Nanobody swaps against a Kutzneria DUF1918 domain-containing protein

The starting design was a 125-residue nanobody modelled against a strand of the DUF1918 domain-containing protein from Kutzneria. Every structure here is a prediction, and every change in binding was computed, not measured.

Target sequence: MYAEAGDMLVVESFSIGRPGKRGLILEVRGADGAPPYVVRWLESSREATVFPGPDARVVRAAGAAPRG

Starting nanobody: QVQLQESGGGLVQPGGSLRLSCAASGFTDSNYMMGWFRQAPGKEREFVAASIISGPYNNYADSVKGRFTISTDNAKNTVYLQMNSLNSGDTAVYYCAAAGWIGGAYTFSDEDGYWGQGTQVTVSS

Backbone model:
Amino acid sequence: MYAEAGDMLVVESFSIGRPGKRGLILEVRGADGAPPYVVRWLESSREATVFPGPDARVVRAAGAAPRG
Amino acid sequence: QVQLQESGGGLVQPGGSLRLSCAASGFTDSNYMMGWFRQAPGKEREFVAASIISGPYNNYADSVKGRFTISTDNAKNTVYLQMNSLNSGDTAVYYCAAAGWIGGAYTFSDEDGYWGQGTQVTVSS
């Protein structure tokens, strides 16, 4: 998994009536874009250090230039 | 009911080594991550290292990579941090932390995570 500050972390829910979580990645604390990420959750505005599981994904910020 | 107990902190000379231990109790689920954060005076608490208690994933902050080693004893629900080549920048209170698998992630936060009381590590010349 790779992320940069400004990207969105998306954790989907497969349960009926349970919306997924989205958070703004504020900082990348792992090497080479790897977890953990400091994330501000959009719904709660709370911050956490997060190690995402395999069902989470990183969405690049809109208008962000590709790396390289 | 989750309780974390750190030990192993102390005063050490630059270039020295210490080994921290943290024993966990009260978990009813075997899928959790344990790790270490630290807080120096006047600074925010920062990530140091973490490992999944039942898996091979170890992660380190860049500032400690190559000098610190995290390991686990699954039978005792204990995590260890071997700290080598210590320098004055490593002086801090070291907190053991734990996070269960919730919502597709392991999340360490002041409100949802489990934290020990801290153990002081001081590196002085």

Numbering is sequential along each chain, not by an antibody scheme, and all swaps are in the binder. CDR3 lay along the target strand, with binder Gly104, Tyr106 and Phe108 forming backbone-to-backbone hydrogen bonds with target Gly53, Phe51 and Thr49, respectively. Binder Met33, Phe47, Ala50, Asn59, Tyr106 and Phe108 gathered around target Phe51. At one end, binder Trp101 rested on target Gly53 and Pro54, and at the other, binder Glu111 formed a salt bridge with target Arg46. Each mutant was built on and compared with the template, meaning the best design at that point.

The first mutant was Tyr106Leu, replacing a ring that lay against target Phe51. The swap was predicted to be deleterious, and no reliable pose emerged. Leucine is hydrophobic, but its branched side chain may be a poor substitute for a flat aromatic face.

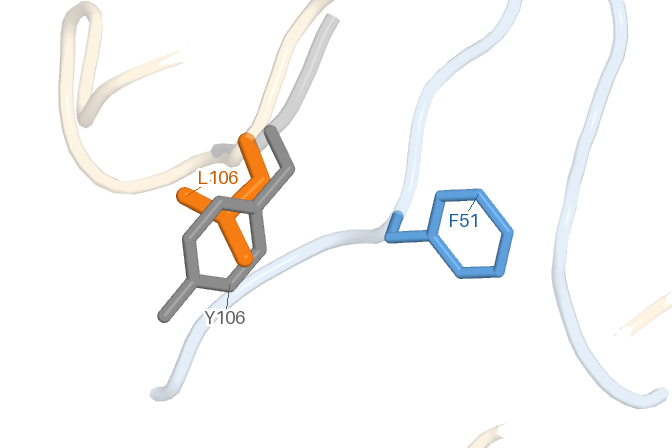
Tyr106Leu beside target Phe51, with the old side chain gray, the new one orange and the target residue blue. Dashes in these pictures mark polar contacts in a single prediction; the description keeps to bonds found in a majority of the models.

Tyr106Asp put a short acid in place of the same ring on target Phe51. The predicted effect was strongly deleterious. The binder could not be placed with confidence, but lost packing and the cost of shielding a carboxylate from water are plausible causes.

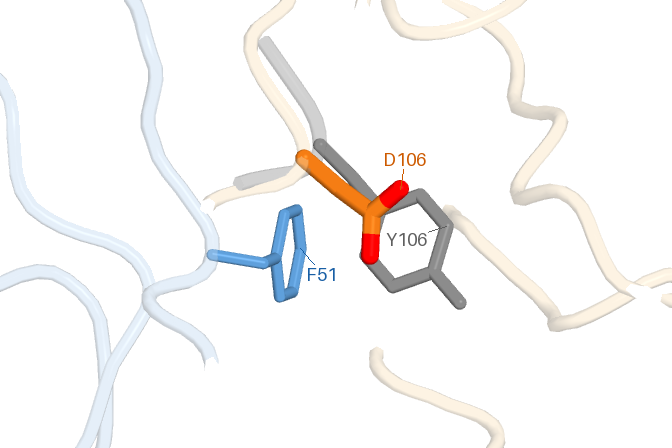
Tyr106Asp next to target Phe51.

Tyr106Lys exchanged that neighbour of target Phe51 for a long, positive side chain. It was predicted to be deleterious, again with an uncertain pose. Neither charge suited the site, which suggested a need for the ring.

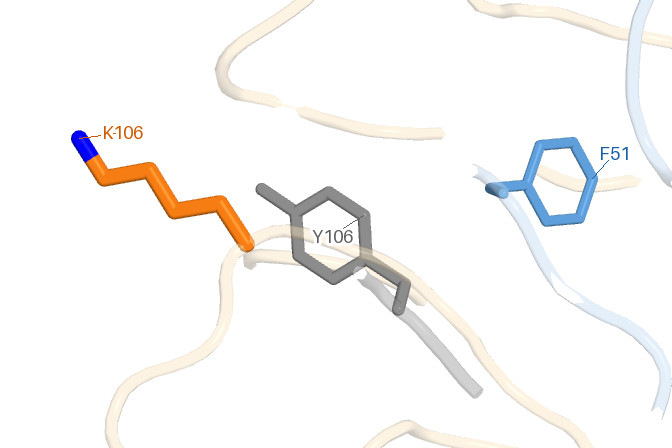
Tyr106Lys laid onto the template's pose, with target Phe51.

Ala105Val enlarged a CDR3 residue that only grazed target Val50, Phe51, Pro52 and Gly53. This was predicted to be beneficial, and the mutant became the template. Valine packed against target Trp41, Val50 and Pro52, probably covering a hydrophobic patch that alanine was too small to fill. The framework also gained contacts: binder Phe47 met target Arg29, while target Ala31 gained a backbone hydrogen bond with binder Tyr60 and packing from binder Asp62.

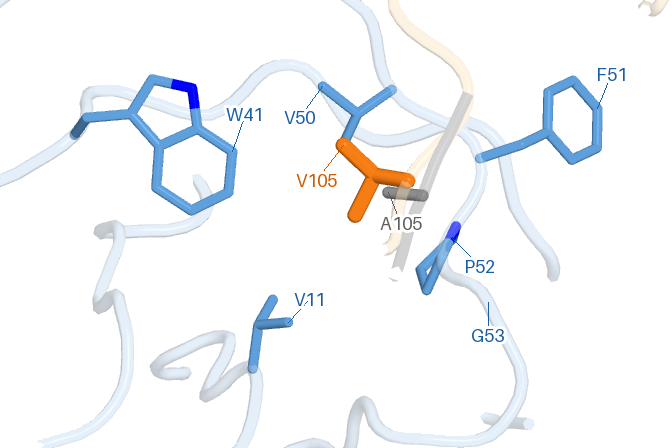
Ala105Val among target Trp41, Val50, Pro52 and their neighbours.

Gly104His/Tyr106Phe/Phe108Ile changed the residues whose backbones paired with target Gly53, Phe51 and Thr49. Together the swaps were predicted to be deleterious. The backbone bonds survived, Phe106 and Ile108 touched target Phe51, and His104 reached target Val11, Phe14 and Asp55, hydrogen-bonding to the last. However, binder Asn59, Thr107 and Glu111 lost their packing against target Phe51, Val50 and Arg46, respectively. Those losses may have outweighed the gains, though no single swap could be blamed.

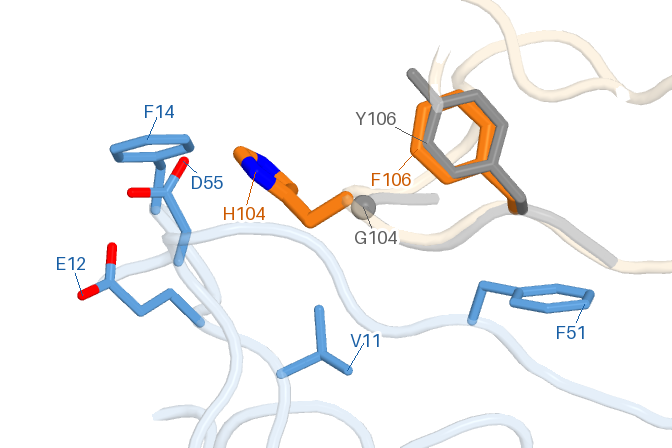
Gly104His and Tyr106Phe with target Val11, Glu12, Phe14, Phe51 and Asp55.

Thr107His replaced a CDR3 threonine that leaned on target Val50. The mutant was predicted to be deleterious. Histidine kept that contact and reached target Trp41, while binder Glu111 stopped packing against target Arg46. The contacts gave no clear explanation, though a bulky polar ring may fit this nonpolar patch poorly.

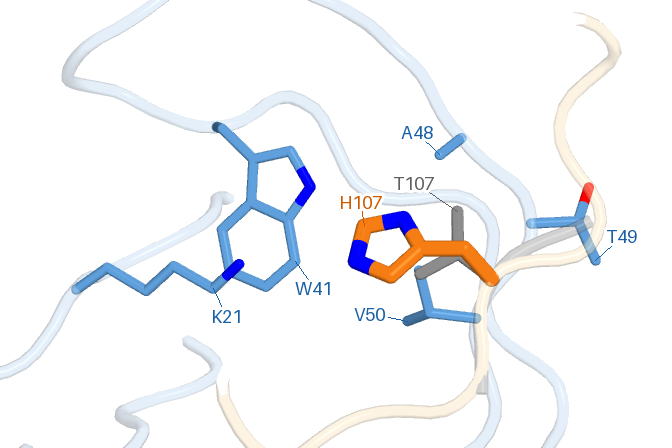
Thr107His near target Lys21, Trp41 and Val50.

Ser109Thr added a methyl group to a CDR3 residue touching target Ala48. The predicted effect was neutral, so the template stayed. Threonine made the same contact. Binder Glu111 again lost its packing against target Arg46, suggesting that this loss alone cost little.

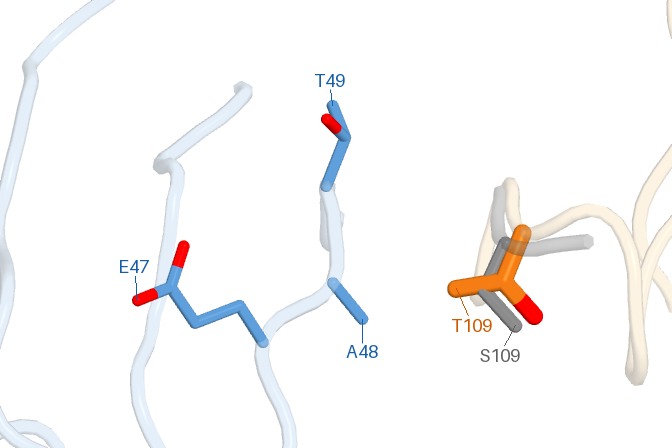
Ser109Thr alongside target Glu47, Ala48 and Thr49.

Gly104Ile/Phe108Ala/Ser109Asn altered the backbone partners of target Gly53 and Thr49 and the serine against target Ala48. The combination was predicted to be strongly deleterious and yielded no trustworthy pose. Restricting a flexible glycine or removing a large ring could have unsettled CDR3, but the effects could not be separated.

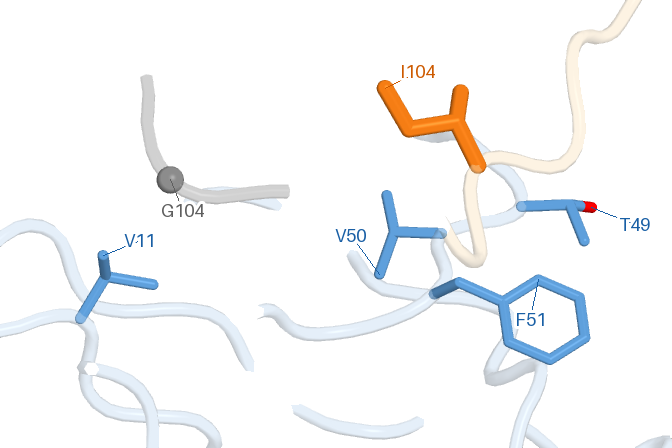
Gly104Ile laid onto the template's pose, with target Val11, Thr49, Val50 and Phe51.

In CDR1, Met33Val shortened a side chain bordering target Phe51. This was predicted to be neutral and was not kept. Valine still reached the ring, so a smaller hydrophobic residue apparently sufficed.

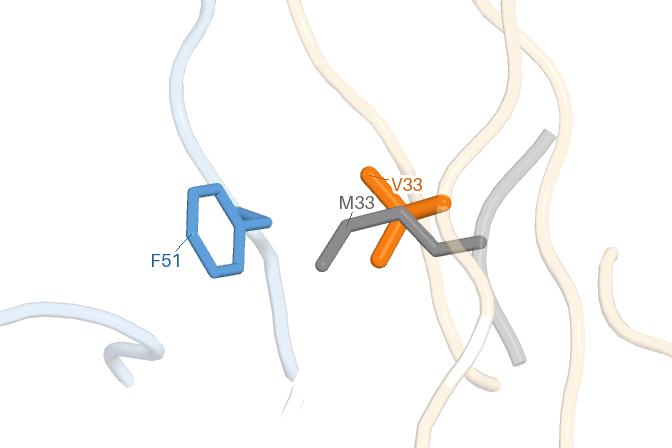
Met33Val beside target Phe51.

Tyr106Arg placed a flat, charged group where tyrosine had packed against target Phe51. The swap was predicted to be deleterious. Arginine held the backbone hydrogen bond but lost the packing, and binder Ser109 and Glu111 no longer packed against target Ala48 and Arg46. Backbone pairing alone seemed unable to replace what tyrosine supplied.

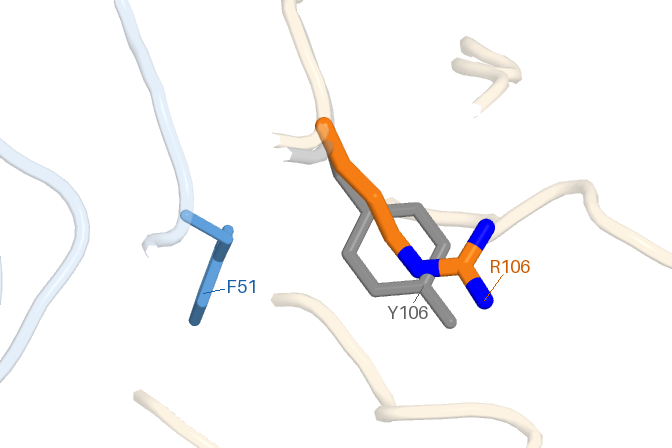
Tyr106Arg with target Phe51.

Tyr57Lys/Val105Ala/Ser109Thr changed a CDR2 tyrosine with no stable target contact, the valine on target Trp41, Val50 and Pro52, and the serine on target Ala48. The set was predicted to be deleterious. Lys57 found no partner, Thr109 kept its contact, and Ala105 only skimmed the surface. Binder Thr107 also left target Val50. Given the earlier single swaps, losing valine was the likeliest cause.

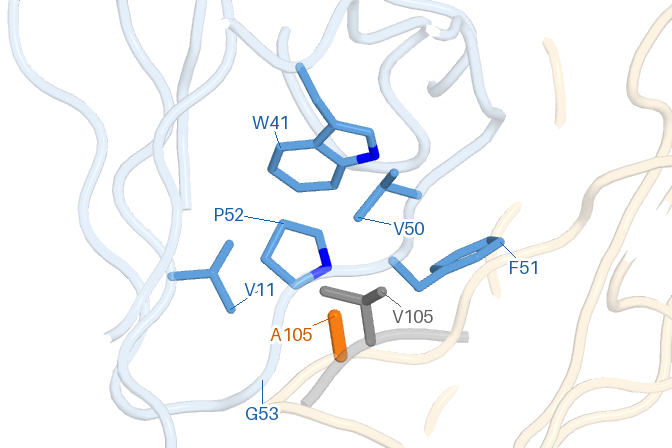
Val105Ala facing target Trp41, Val50, Pro52 and nearby residues.

Tyr57Val/Trp101Phe/Ser109Thr changed the same tyrosine and serine, along with the tryptophan over target Gly53 and Pro54. Predicted to be beneficial, it became the template, carrying all three swaps alongside Val105. Val57 now touched target Phe51, while Phe101 and Thr109 preserved their predecessors' contacts. Binder Glu111 lost its packing against target Arg46. A fuller hydrophobic enclosure of target Phe51 could explain the gain, but the swaps at 57 and 101 were not tested separately.

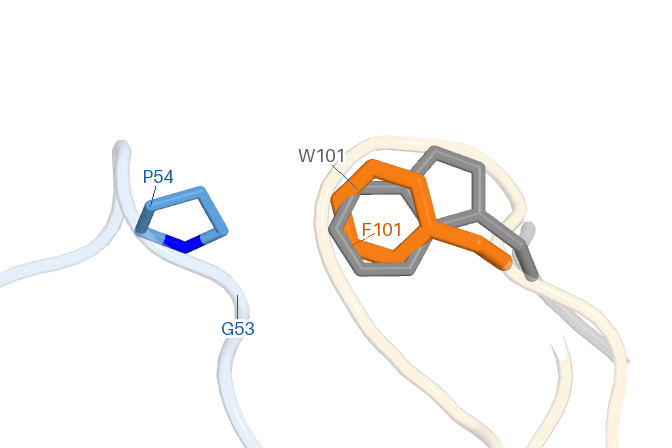
Trp101Phe over target Gly53 and Pro54.

Val57Lys/Phe101Tyr/Val105Ala involved the valine on target Phe51, the ring on target Gly53 and Pro54, and the valine on the patch around target Trp41. The predicted result was strongly deleterious. Tyr101 kept the ring's contacts, but Lys57 made no lasting contact and Ala105 scarcely reached the target. Binder Asn59 and Thr107 also lost packing against target Pro35 and Val50. Giving up both hydrophobic valines probably compounded the cost, although the added hydroxyl at 101 could have contributed.

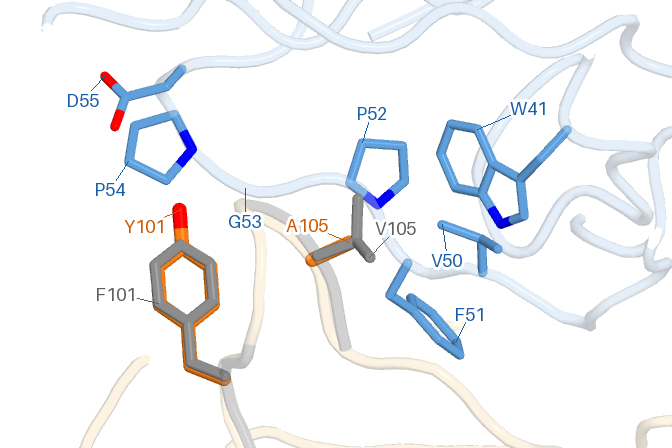
Val105Ala and Phe101Tyr with target Trp41 and the stretch from Val50 to Asp55.

Ile52Leu moved the branch point of a CDR2 side chain that had no persistent target contact. It was predicted to be beneficial and was carried into the template. Leucine made no stable contact either, so the contacts did not explain the gain. An effect on the binder's own loop packing was one possibility.

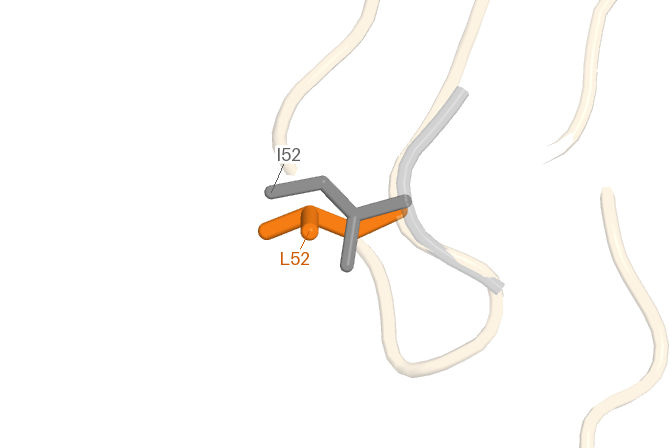
Ile52Leu, with no target residue near enough to be drawn.

Thr107Ser removed a methyl group from the residue against target Val50. The change was predicted to be deleterious. Serine only brushed target Ala48, Thr49 and Val50, and binder Thr109 traded a hydrogen bond to the target Thr49 backbone for packing against target Ala48. Binder Glu111 gained a salt bridge to target Arg46, apparently too little to compensate. The methyl probably helped seat CDR3 on the strand.

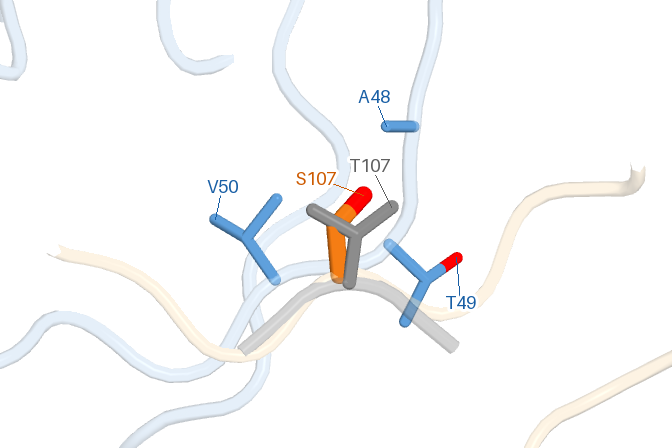
Thr107Ser along target Ala48, Thr49 and Val50.

Tyr106Arg was repeated on the updated template, where tyrosine still lay against target Phe51 and paired with its backbone. Once more it was predicted to be deleterious. Arginine retained only the backbone bond, and binder Thr109 again gave up its bond to target Thr49 for contact with target Ala48. The apparent need for aromatic packing thus held in both backgrounds.

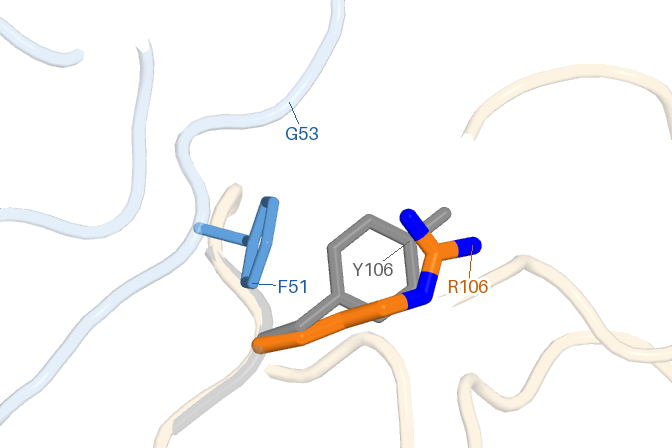
Tyr106Arg near target Phe51 and Gly53.

Gly100Val/Thr107Ser/Asp112Tyr enlarged two CDR3 residues without stable target contacts and trimmed the threonine on target Val50. This mutant was predicted to be strongly deleterious, and its placement was unreliable. Thr107Ser alone had cost less, so one or both of the other swaps probably added harm, perhaps by distorting the loop.

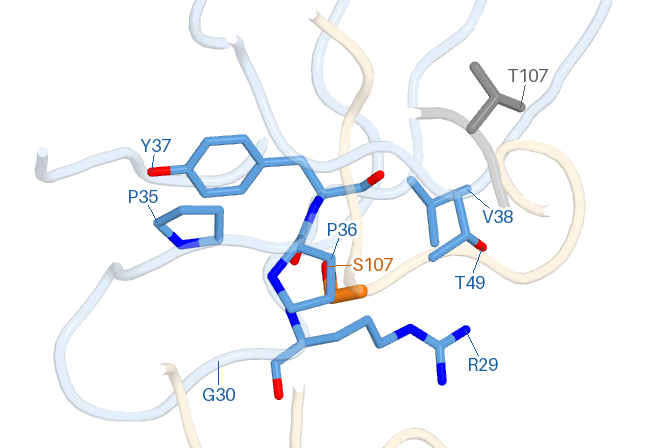
Thr107Ser laid onto the template's pose, with target residues including Arg29, Pro36 and Thr49.

Ser54Ile/Asn58Thr/Thr107Ser combined the same trimming beside target Val50 with swaps at two CDR2 positions lacking regular target contact. The outcome was predicted to be deleterious. Neither Ile54 nor Thr58 engaged the target, and the contact changes matched those of Thr107Ser alone, making that swap the likely cause.

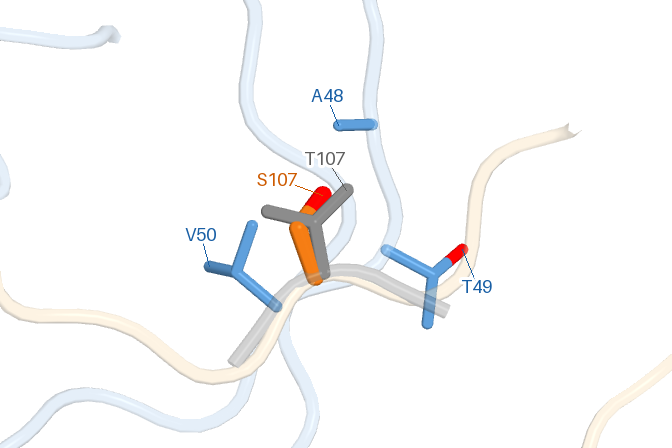
Thr107Ser in the triple mutant, beside target Ala48, Thr49 and Val50.

The best design overall was Ile52Leu/Tyr57Val/Trp101Phe/Ala105Val/Ser109Thr. Relative to the start, these swaps together were predicted to be strongly beneficial, with moderate confidence in the modelled interface.

Final nanobody: QVQLQESGGGLVQPGGSLRLSCAASGFTDSNYMMGWFRQAPGKEREFVAASLISGPVNNYADSVKGRFTISTDNAKNTVYLQMNSLNSGDTAVYYCAAAGFIGGVYTFTDEDGYWGQGTQVTVSS

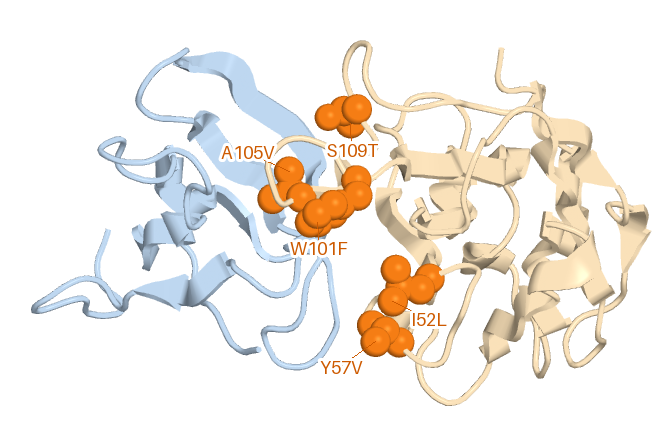
The whole final complex, with the target pale blue, the binder pale orange and side chains that differ from the start as orange spheres.

The predictions favor a binder that pairs its CDR3 backbone, at positions 104, 106 and 108, with target Gly53, Phe51 and Thr49, and covers the nearby nonpolar surface. Around target Phe51 they favor tyrosine at binder 106 and accept methionine or valine at 33. Compact, branched residues suit the neighbouring patch: binder Val105 on target Trp41, Val50 and Pro52, and binder Thr107 on target Val50. Binder Val57 on target Phe51 and binder Phe101 over target Gly53 and Pro54 were favored as part of one combination. Leucine was preferred at binder 52 for no visible reason, and serine or threonine served at 109. Binder Phe47, Asn59, Tyr60 and Lys65 add modelled support along the target loop from Arg29 to Pro36.

The predictions argue against leucine or a charged residue at binder 106, alanine at 105, and serine or histidine at 107. Replacing binder Gly100, Gly104, Phe108 or Asp112, or placing lysine at 57, calls for caution, though that evidence came only from combined swaps. Contact with target Arg46 appeared to matter less than a close hydrophobic fit around target Val50 and Phe51.